The starting design is a 121-residue nanobody (VHH) that sits against a PDZ domain-containing protein, pairing its CDR3 loop with a target strand and resting framework side chains on the target's loops.

Target sequence: MSKVIQKKNHWITKVNDCLVIRGACRELNVDLRGGAEHGEFAYIGQVREDAVVYQDGKLCEGELLLEVEGLPVSGLPLYDILNVIKFCKDPVRLKTVRQAGSLEFSPGIDMKPA

Starting design: QVQLVETGGGLVQPGGSLRLSCTASGFTYYERALNWVRQAPGKGLEWLSSINEANGIKTYADSVKGRFTISRDNAKNTLYLQMNSLQPDDTAVYFCARLVTDSSGESGLYWGQGTQVTVSS

A model of the two together, with the target as the first chain:
């Protein structure tokens, strides 16, 4: 439905910024799934909570993966995204968003995912 | 402040074509990923196409490759999706989604309100 009190026609989802340390084994301990070959944004799968090491932030299963080390990864096949991560130095910087559960947002005020 | 407005949706018959537009304003300085996504009734979000602003490369989901074409007019700050050979299962609300980073380094994913595309005889 069109809005009658606000002139903005957009939504905002705050991007979560996360730094992951892989260490000597270079294991992210976070599954990545999806990717362009599946018609999906890449997204966070299982997080091995007993093994993952964060320098900052955290990752939750289901978050869409939008950037790796400042490189936008939407539109990349998962293989290419994994290669970008493979050649990153620690900490690996990931930017994600939670999928919105509702599209009913306050006009002109940014919505933050839960 | 960023504003995004999608237009160009409507009712078409199978085999028809539509061109979607997404006009953005209120940003100036940061690299962006420009995306088209859709949400069909009862389904999750489906990524369709992107332009990577860092290198200009265009990519497409397999389900739309060959039928849909993403393009951009930088002078008008407008993203386009040309959709050909539309089929009933292309029926969805279509959104443009843009990743924006402000001068303070905070990022947000901006969506328009979407435009309805209905493919039906």
């Amino acid at each position: 439905m069109s809005k009658v009190i606000q002139k903005k026609n957009h939504w905002i989802t705050k991007v979560n910024d996360c730094l992951v340390i892989r260490g000597a084994c270079r294991e992210l301990n976070v599954d990545l799934r999806g990717g362009a070959e599946h018609g999906e944004f890449a997204y966070i799968g299982q997080v091995r909570e007993d093994a993952v090491v964060y320098q900052d932030g955290k990752l939750c299963e289901g978050e869409l993966l939008l950037e790796v080390e400042g490189l936008p990864v939407s539109g990349l096949p998962l293989y290419d995204i994994l290669n970008v991560i493979k050649f990153c130095k620690d900490p690996v910087r990931l930017k994600t968003v939670r999928q919105a559960g509702s599209l009913e947002f306050s006009p002109g005020i940014d919505m933050k995912p839960a | 402040q960023v504003q995004l407005v999608e237009t160009g949706g409507g009712l078409v018959q199978p085999g028809g074509s539509l061109r979607l537009s997404c006009t953005a304003s209120g940003f100036t300085y940061y690299e962006r990923a420009l995306n088209w996504v859709r949400q069909a009734p009862g389904k999750g979000l489906e990524w369709l196409s992107s332009i990577n602003e860092a290198n200009g490369i265009k990519t497409y989901a397999d389900s739309v490759k060959g039928r849909f074409t993403i393009s951009r007019d930088n002078a008008k700050n407008t993203l386009y999706l040309q959709m050909n050979s539309l089929q009933p299962d292309d029926t969805a609300v279509y959104f443009c989604a843009r990743l924006v980073t402000d001068s303070s380094g905070e990022s947000g994913l901006y969506w328009g309100q979407g435009t309805q595309v209905t493919v039906s005889s």

All structures and binding effects here are model predictions, and experiments might show something different. Residues are numbered sequentially along each chain, without an antibody numbering scheme.

Binder residues Ser107, Leu109 and Trp111 form backbone hydrogen bonds with target Val15, Thr13 and Trp11, respectively. The binder's Asn35, Val37 and Trp47 gather around target Phe41. Each variant is made from the running best, initially this design, and compared with it.

What does Leu109Tyr do in CDR3? It underperforms in silico. Leucine lies against target Leu66 and Val97, whereas the tyrosine variant cannot be placed reliably. Its hydroxyl may be unwelcome on this nonpolar surface.

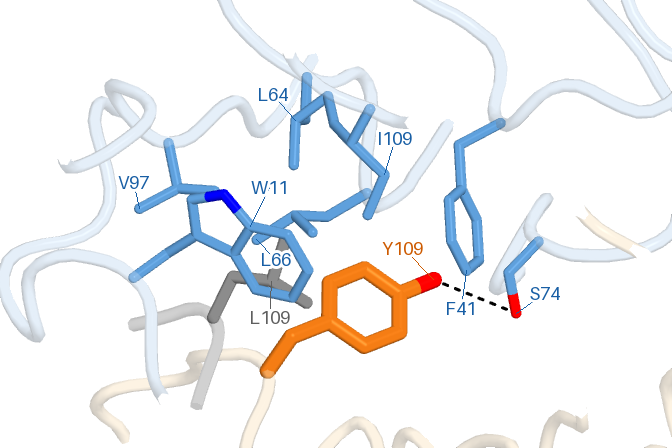
Leu109Tyr is shown near target Phe41, Leu66 and Val97, with the old side chain gray, the new one orange and target residues blue. Here and below, any dashes link polar atoms that lie close in one sampled model; a bond that most other predictions lack is treated as absent in the text.

How does Ser50Tyr in CDR2 fare? Predicted affinity decreases. The serine only grazes target Ser74 and Gly75, and with tyrosine the binding arrangement becomes uncertain. There may be too little room for a ring beside this loop.

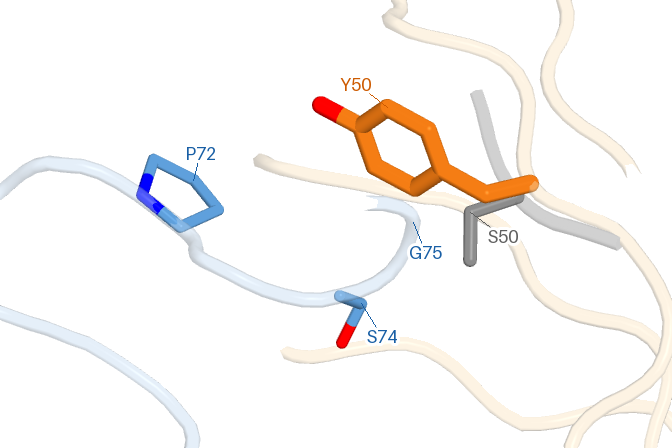
Ser50Tyr is shown with target Pro72, Ser74 and Gly75.

What happens with Leu109Phe? This variant comes out ahead in the prediction and becomes the running best. Phenylalanine keeps the backbone bond to target Thr13 and the contacts with Leu66 and Val97, and also reaches Phe41. The ring probably fills this hydrophobic patch more fully than leucine, without tyrosine's polar hydroxyl.

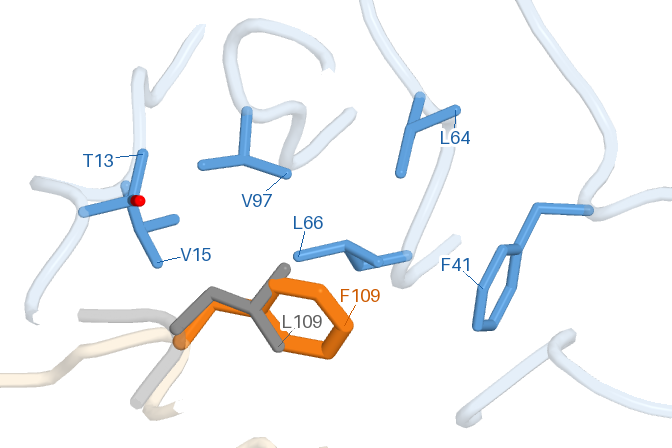
Leu109Phe is shown among target Thr13, Phe41, Leu66 and Val97.

Does Thr59His in CDR2 make a difference? Predicted affinity stays about the same, so threonine remains. Both residues rest against target Gly75 and hydrogen-bond to its backbone, apparently doing the same job.

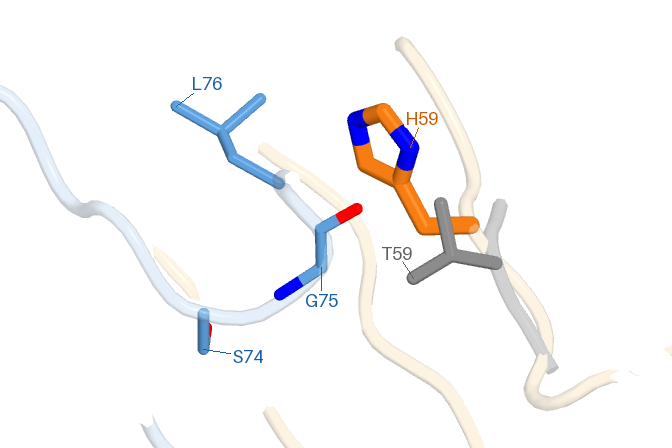
Thr59His appears beside target Ser74, Gly75 and Leu76.

What is the effect of Phe109Gly? The modelled interaction gets much weaker. Glycine removes the side chain that met target Phe41, Leu66 and Val97, and no dependable complex emerges. Backbone pairing alone seems insufficient here, and the added flexibility may loosen CDR3.

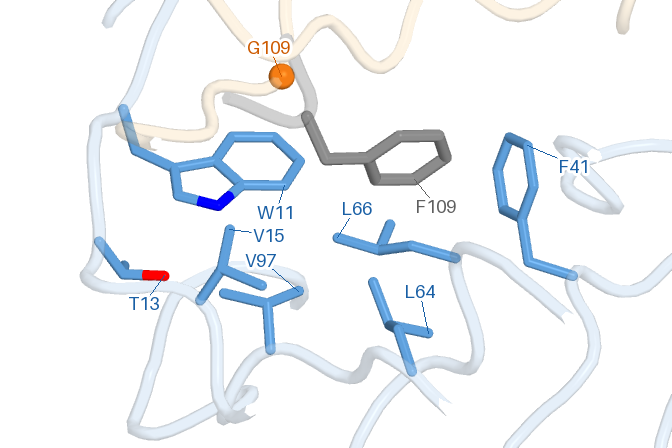
Phe109Gly is shown with target Phe41, Leu66 and Val97.

How does Phe109Thr compare? It falls far behind in the prediction, with no trustworthy placement. Short and partly polar, threonine probably cannot cover the hydrophobic surface that the ring occupies.

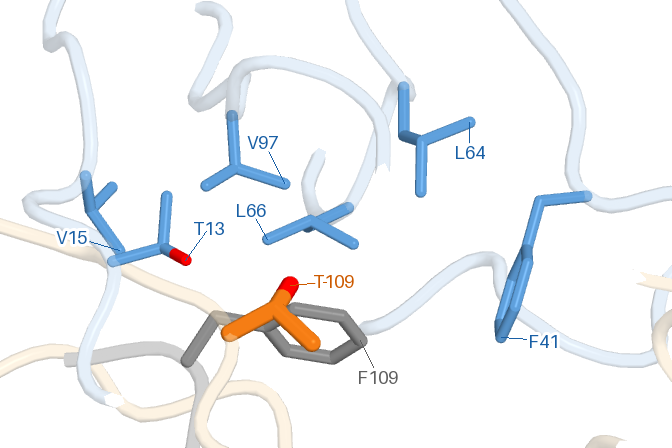
Phe109Thr is laid onto the earlier design's pose near target Phe41, Leu66 and Val97.

What about Phe109Ile? Predicted affinity decreases sharply, and the binder's position is again uncertain. Being nonpolar is evidently not enough: isoleucine branches close to the backbone and may lack the shape and reach to span target Phe41, Leu66 and Val97.

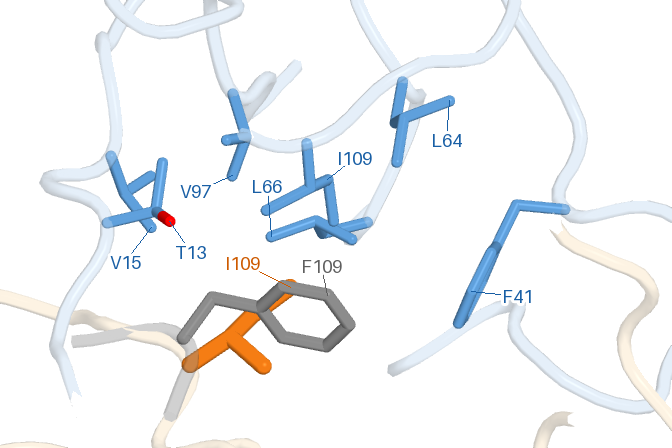
Phe109Ile appears with target Phe41, Leu64, Leu66 and Val97.

What follows from Leu99Arg, elsewhere in CDR3? The variant underperforms by a wide margin in silico. Leucine nestles against target Leu66 and Glu67. Arginine could in principle pair with that glutamate, but no reliable arrangement is found, perhaps because a long, charged side chain disrupts the close packing.

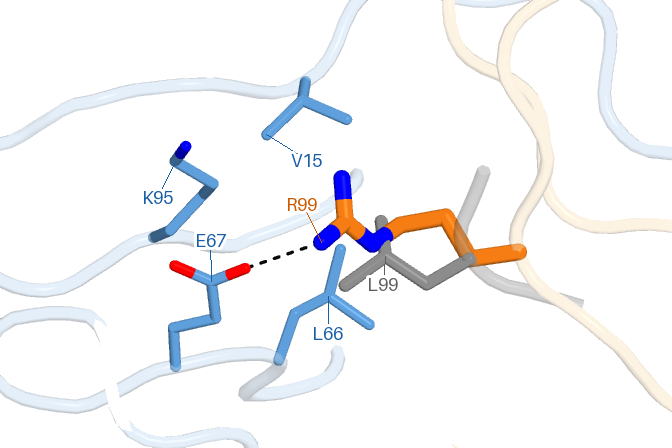
Leu99Arg is shown near target Leu66, Glu67 and Lys95.

How does the CDR3 replacement Tyr110His turn out? The modelled interaction gets weaker. Like tyrosine, histidine touches target His10 and Ile12, and it adds a hydrogen bond to His10. Binder Phe95 also gains contact with target Phe105, and binder Trp111 a hydrogen bond to target Thr13. These added contacts do not explain the decline.

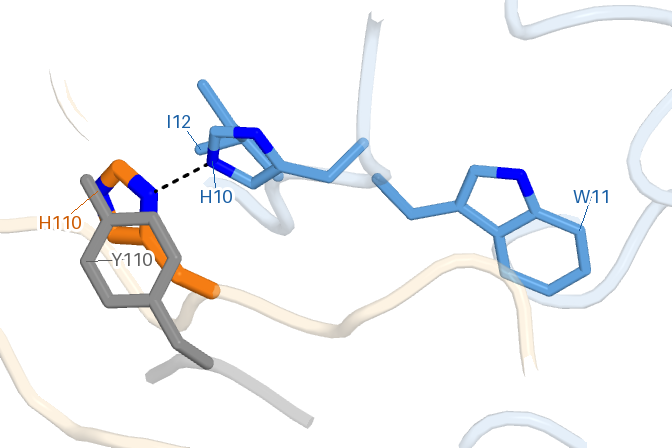
Tyr110His appears beside target His10, Trp11 and Ile12.

What does Glu53Ala do in CDR2? Predicted affinity increases greatly, and the running best now carries Glu53Ala + Leu109Phe. Neither glutamate nor alanine keeps a consistent contact with the target. Nearby, binder Ser50 gains a hydrogen bond to target Ser74, while binder Thr59 loses its bond to target Gly75. That exchange hardly accounts for so large a gain, which may come indirectly from removing a negative charge or letting CDR2 settle differently.

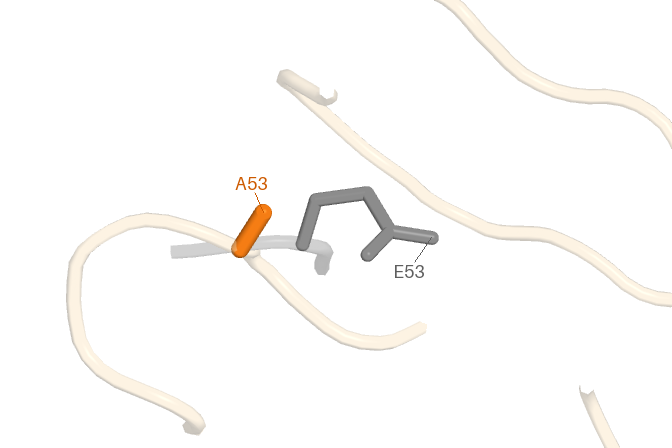
Glu53Ala is shown with no target residue close enough to be drawn.

How does Ala33Glu in CDR1 perform? It comes out far behind in the prediction. In the running best, alanine just brushes target Pro72 and Ser74. Glutamate presses against both and hydrogen-bonds to Ser74, including its backbone, while binder Gln3 and Gln39 pick up contacts with target His10 and Phe105, respectively. However, binder Asn35 and Ser50 lose their own bonds to Ser74, suggesting that the glutamate displaces better-suited partners.

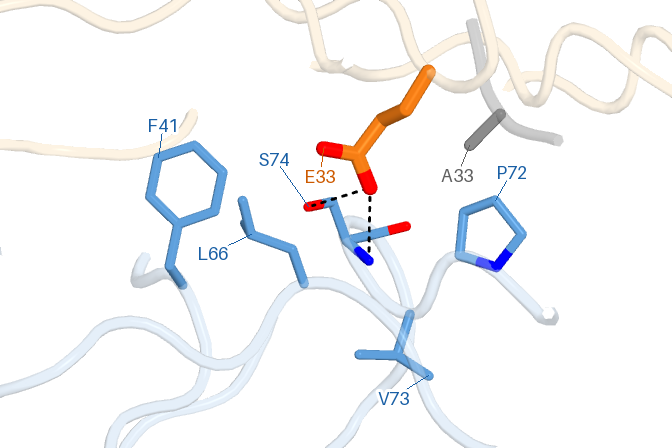
Ala33Glu is shown with target Phe41, Pro72 and Ser74.

What does Phe109Thr do with Ala53 in place? It underperforms heavily in silico, as before, and yields no reliable complex. The change in CDR2 apparently cannot make up for losing the ring against target Phe41, Leu66 and Val97.

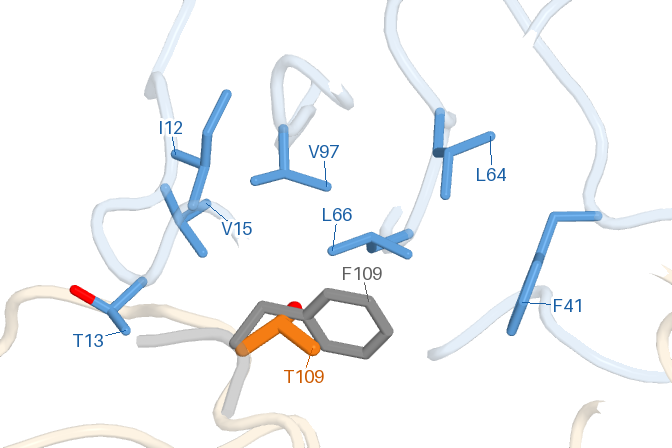
Phe109Thr is overlaid on the earlier design's pose beside target Thr13, Phe41, Leu66 and Val97.

What comes of Arg32Glu in CDR1? The modelled interaction gets far weaker. Arginine forms a salt bridge with target Glu67 and a hydrogen bond to the backbone of target Gly70, whereas glutamate merely skims Pro72. Binder Ala33 gains packing against target Pro72, but binder Ser50 loses its bond to target Ser74. Reversing the charge likely turns attraction to Glu67 into repulsion.

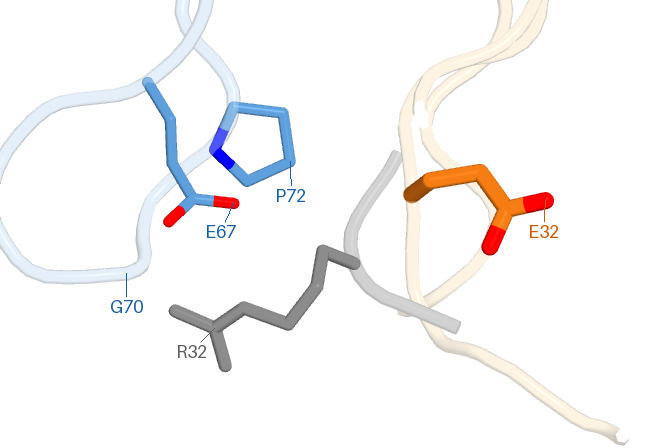
Arg32Glu appears with target Glu67, Gly70 and Pro72.

And what about Arg32Asp? Predicted affinity decreases steeply. Aspartate likewise gives up the links to target Glu67 and Gly70 for a faint touch on Pro72. Binder Ser50 again loses its bond, and binder Phe109 loses contact with target Phe41. Similar results for both acids point to charge and the missing arginine contacts as the likely cause.

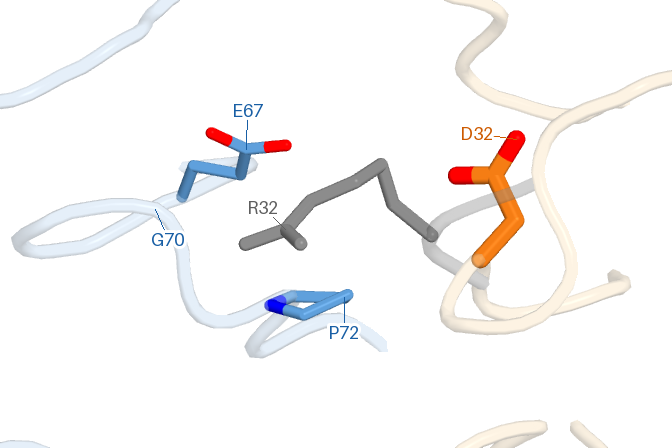
Arg32Asp is shown near target Glu67, Gly70 and Pro72.

Where does Phe109Glu stand? It lands far behind in the prediction, and its binding geometry is unresolved. Placing a carboxylate against the target's hydrophobic patch would probably strip away its water while also sacrificing the ring's packing.

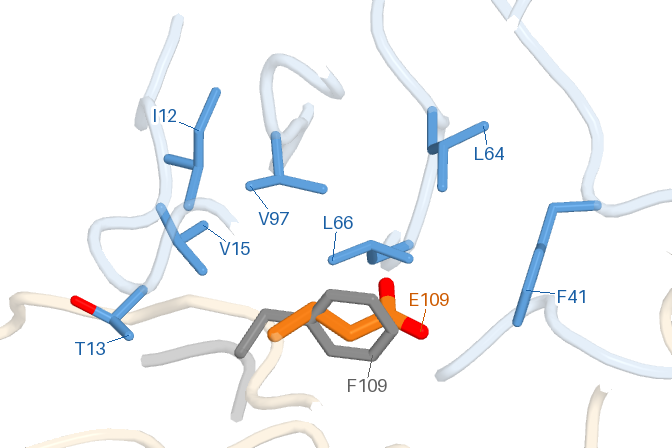
Phe109Glu is laid onto the earlier design's pose among target Phe41, Leu66 and Val97.

How does Leu99Lys fare? The modelled interaction gets much weaker. Leucine's fit against target Leu66 and Glu67 gives way to an uncertain placement. Together with the arginine result, this suggests that the site prefers nonpolar packing to a positive charge, despite the neighbouring glutamate.

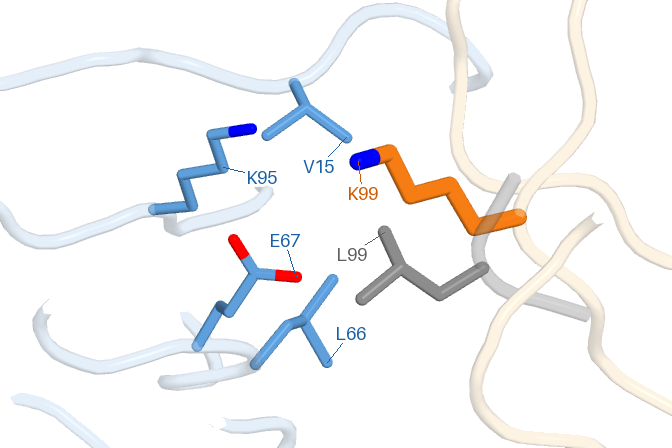
Leu99Lys appears near target Leu66, Glu67 and Lys95.

What is the result of Gly108Tyr in CDR3? It outperforms the running best in silico and takes its place. Glycine makes only glancing contact with target Thr13 and Val15, while tyrosine lies against Ile12 and Lys14. Binder Glu106 gains a salt bridge with target Lys14, and binder Ser107 recovers the backbone bond to target Val15 seen in the starting design. The ring may steady the strand pairing by covering the nonpolar parts of the target's side chains.

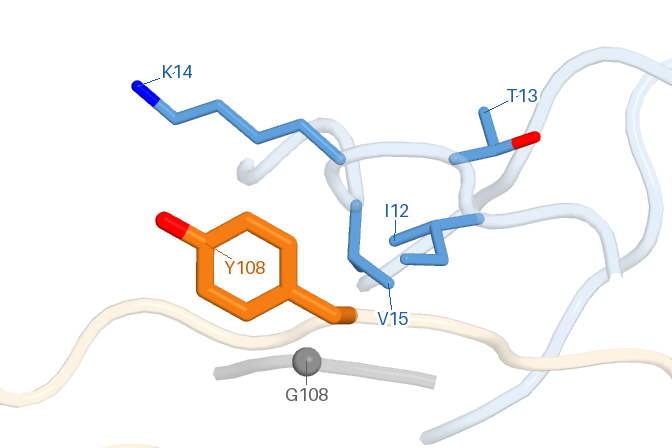
Gly108Tyr is shown along target Ile12, Thr13, Lys14 and Val15.

The best design overall carries Glu53Ala + Gly108Tyr + Leu109Phe. It comes out far ahead of the starting design in the prediction, and its interface is modelled with confidence.

Final design: QVQLVETGGGLVQPGGSLRLSCTASGFTYYERALNWVRQAPGKGLEWLSSINAANGIKTYADSVKGRFTISRDNAKNTLYLQMNSLQPDDTAVYFCARLVTDSSGESYFYWGQGTQVTVSS

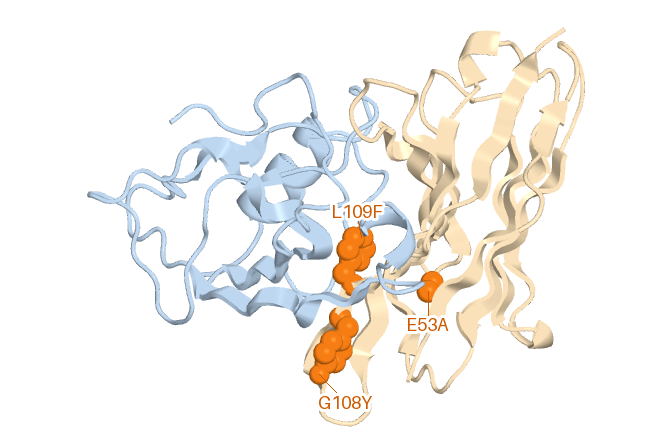
The whole final complex shows the target in pale blue and the binder in pale orange, with the side chains changed by Glu53Ala + Gly108Tyr + Leu109Phe as orange spheres.

For this target, the predictions favor a binder that pairs its backbone with the strand from Trp11 to Val15 and covers the hydrophobic surface beside it. At binder position 109, phenylalanine is the best of the residues tried, spanning target Phe41, Leu66 and Val97. Around it, the preferred binder residues are tyrosine at 108 and 110, both against target Ile12, and nonpolar leucine at 99. The binder's Asn35, Val37 and Trp47 surround target Phe41, and its Leu45 meets target Leu103 and Phe105, although no variant tests these positions.

In the binder's CDR1 and CDR2, the predictions favor arginine at 32 to pair with target Glu67, small residues at 33 and 50 beside target Ser74, and alanine over glutamate at 53, while 59 accepts threonine or histidine. They disfavor acidic side chains at 32, 33 and 53, a bulky ring at 50, positive charge at 99, histidine at 110, and small, beta-branched, hydroxyl-bearing or acidic residues at 109.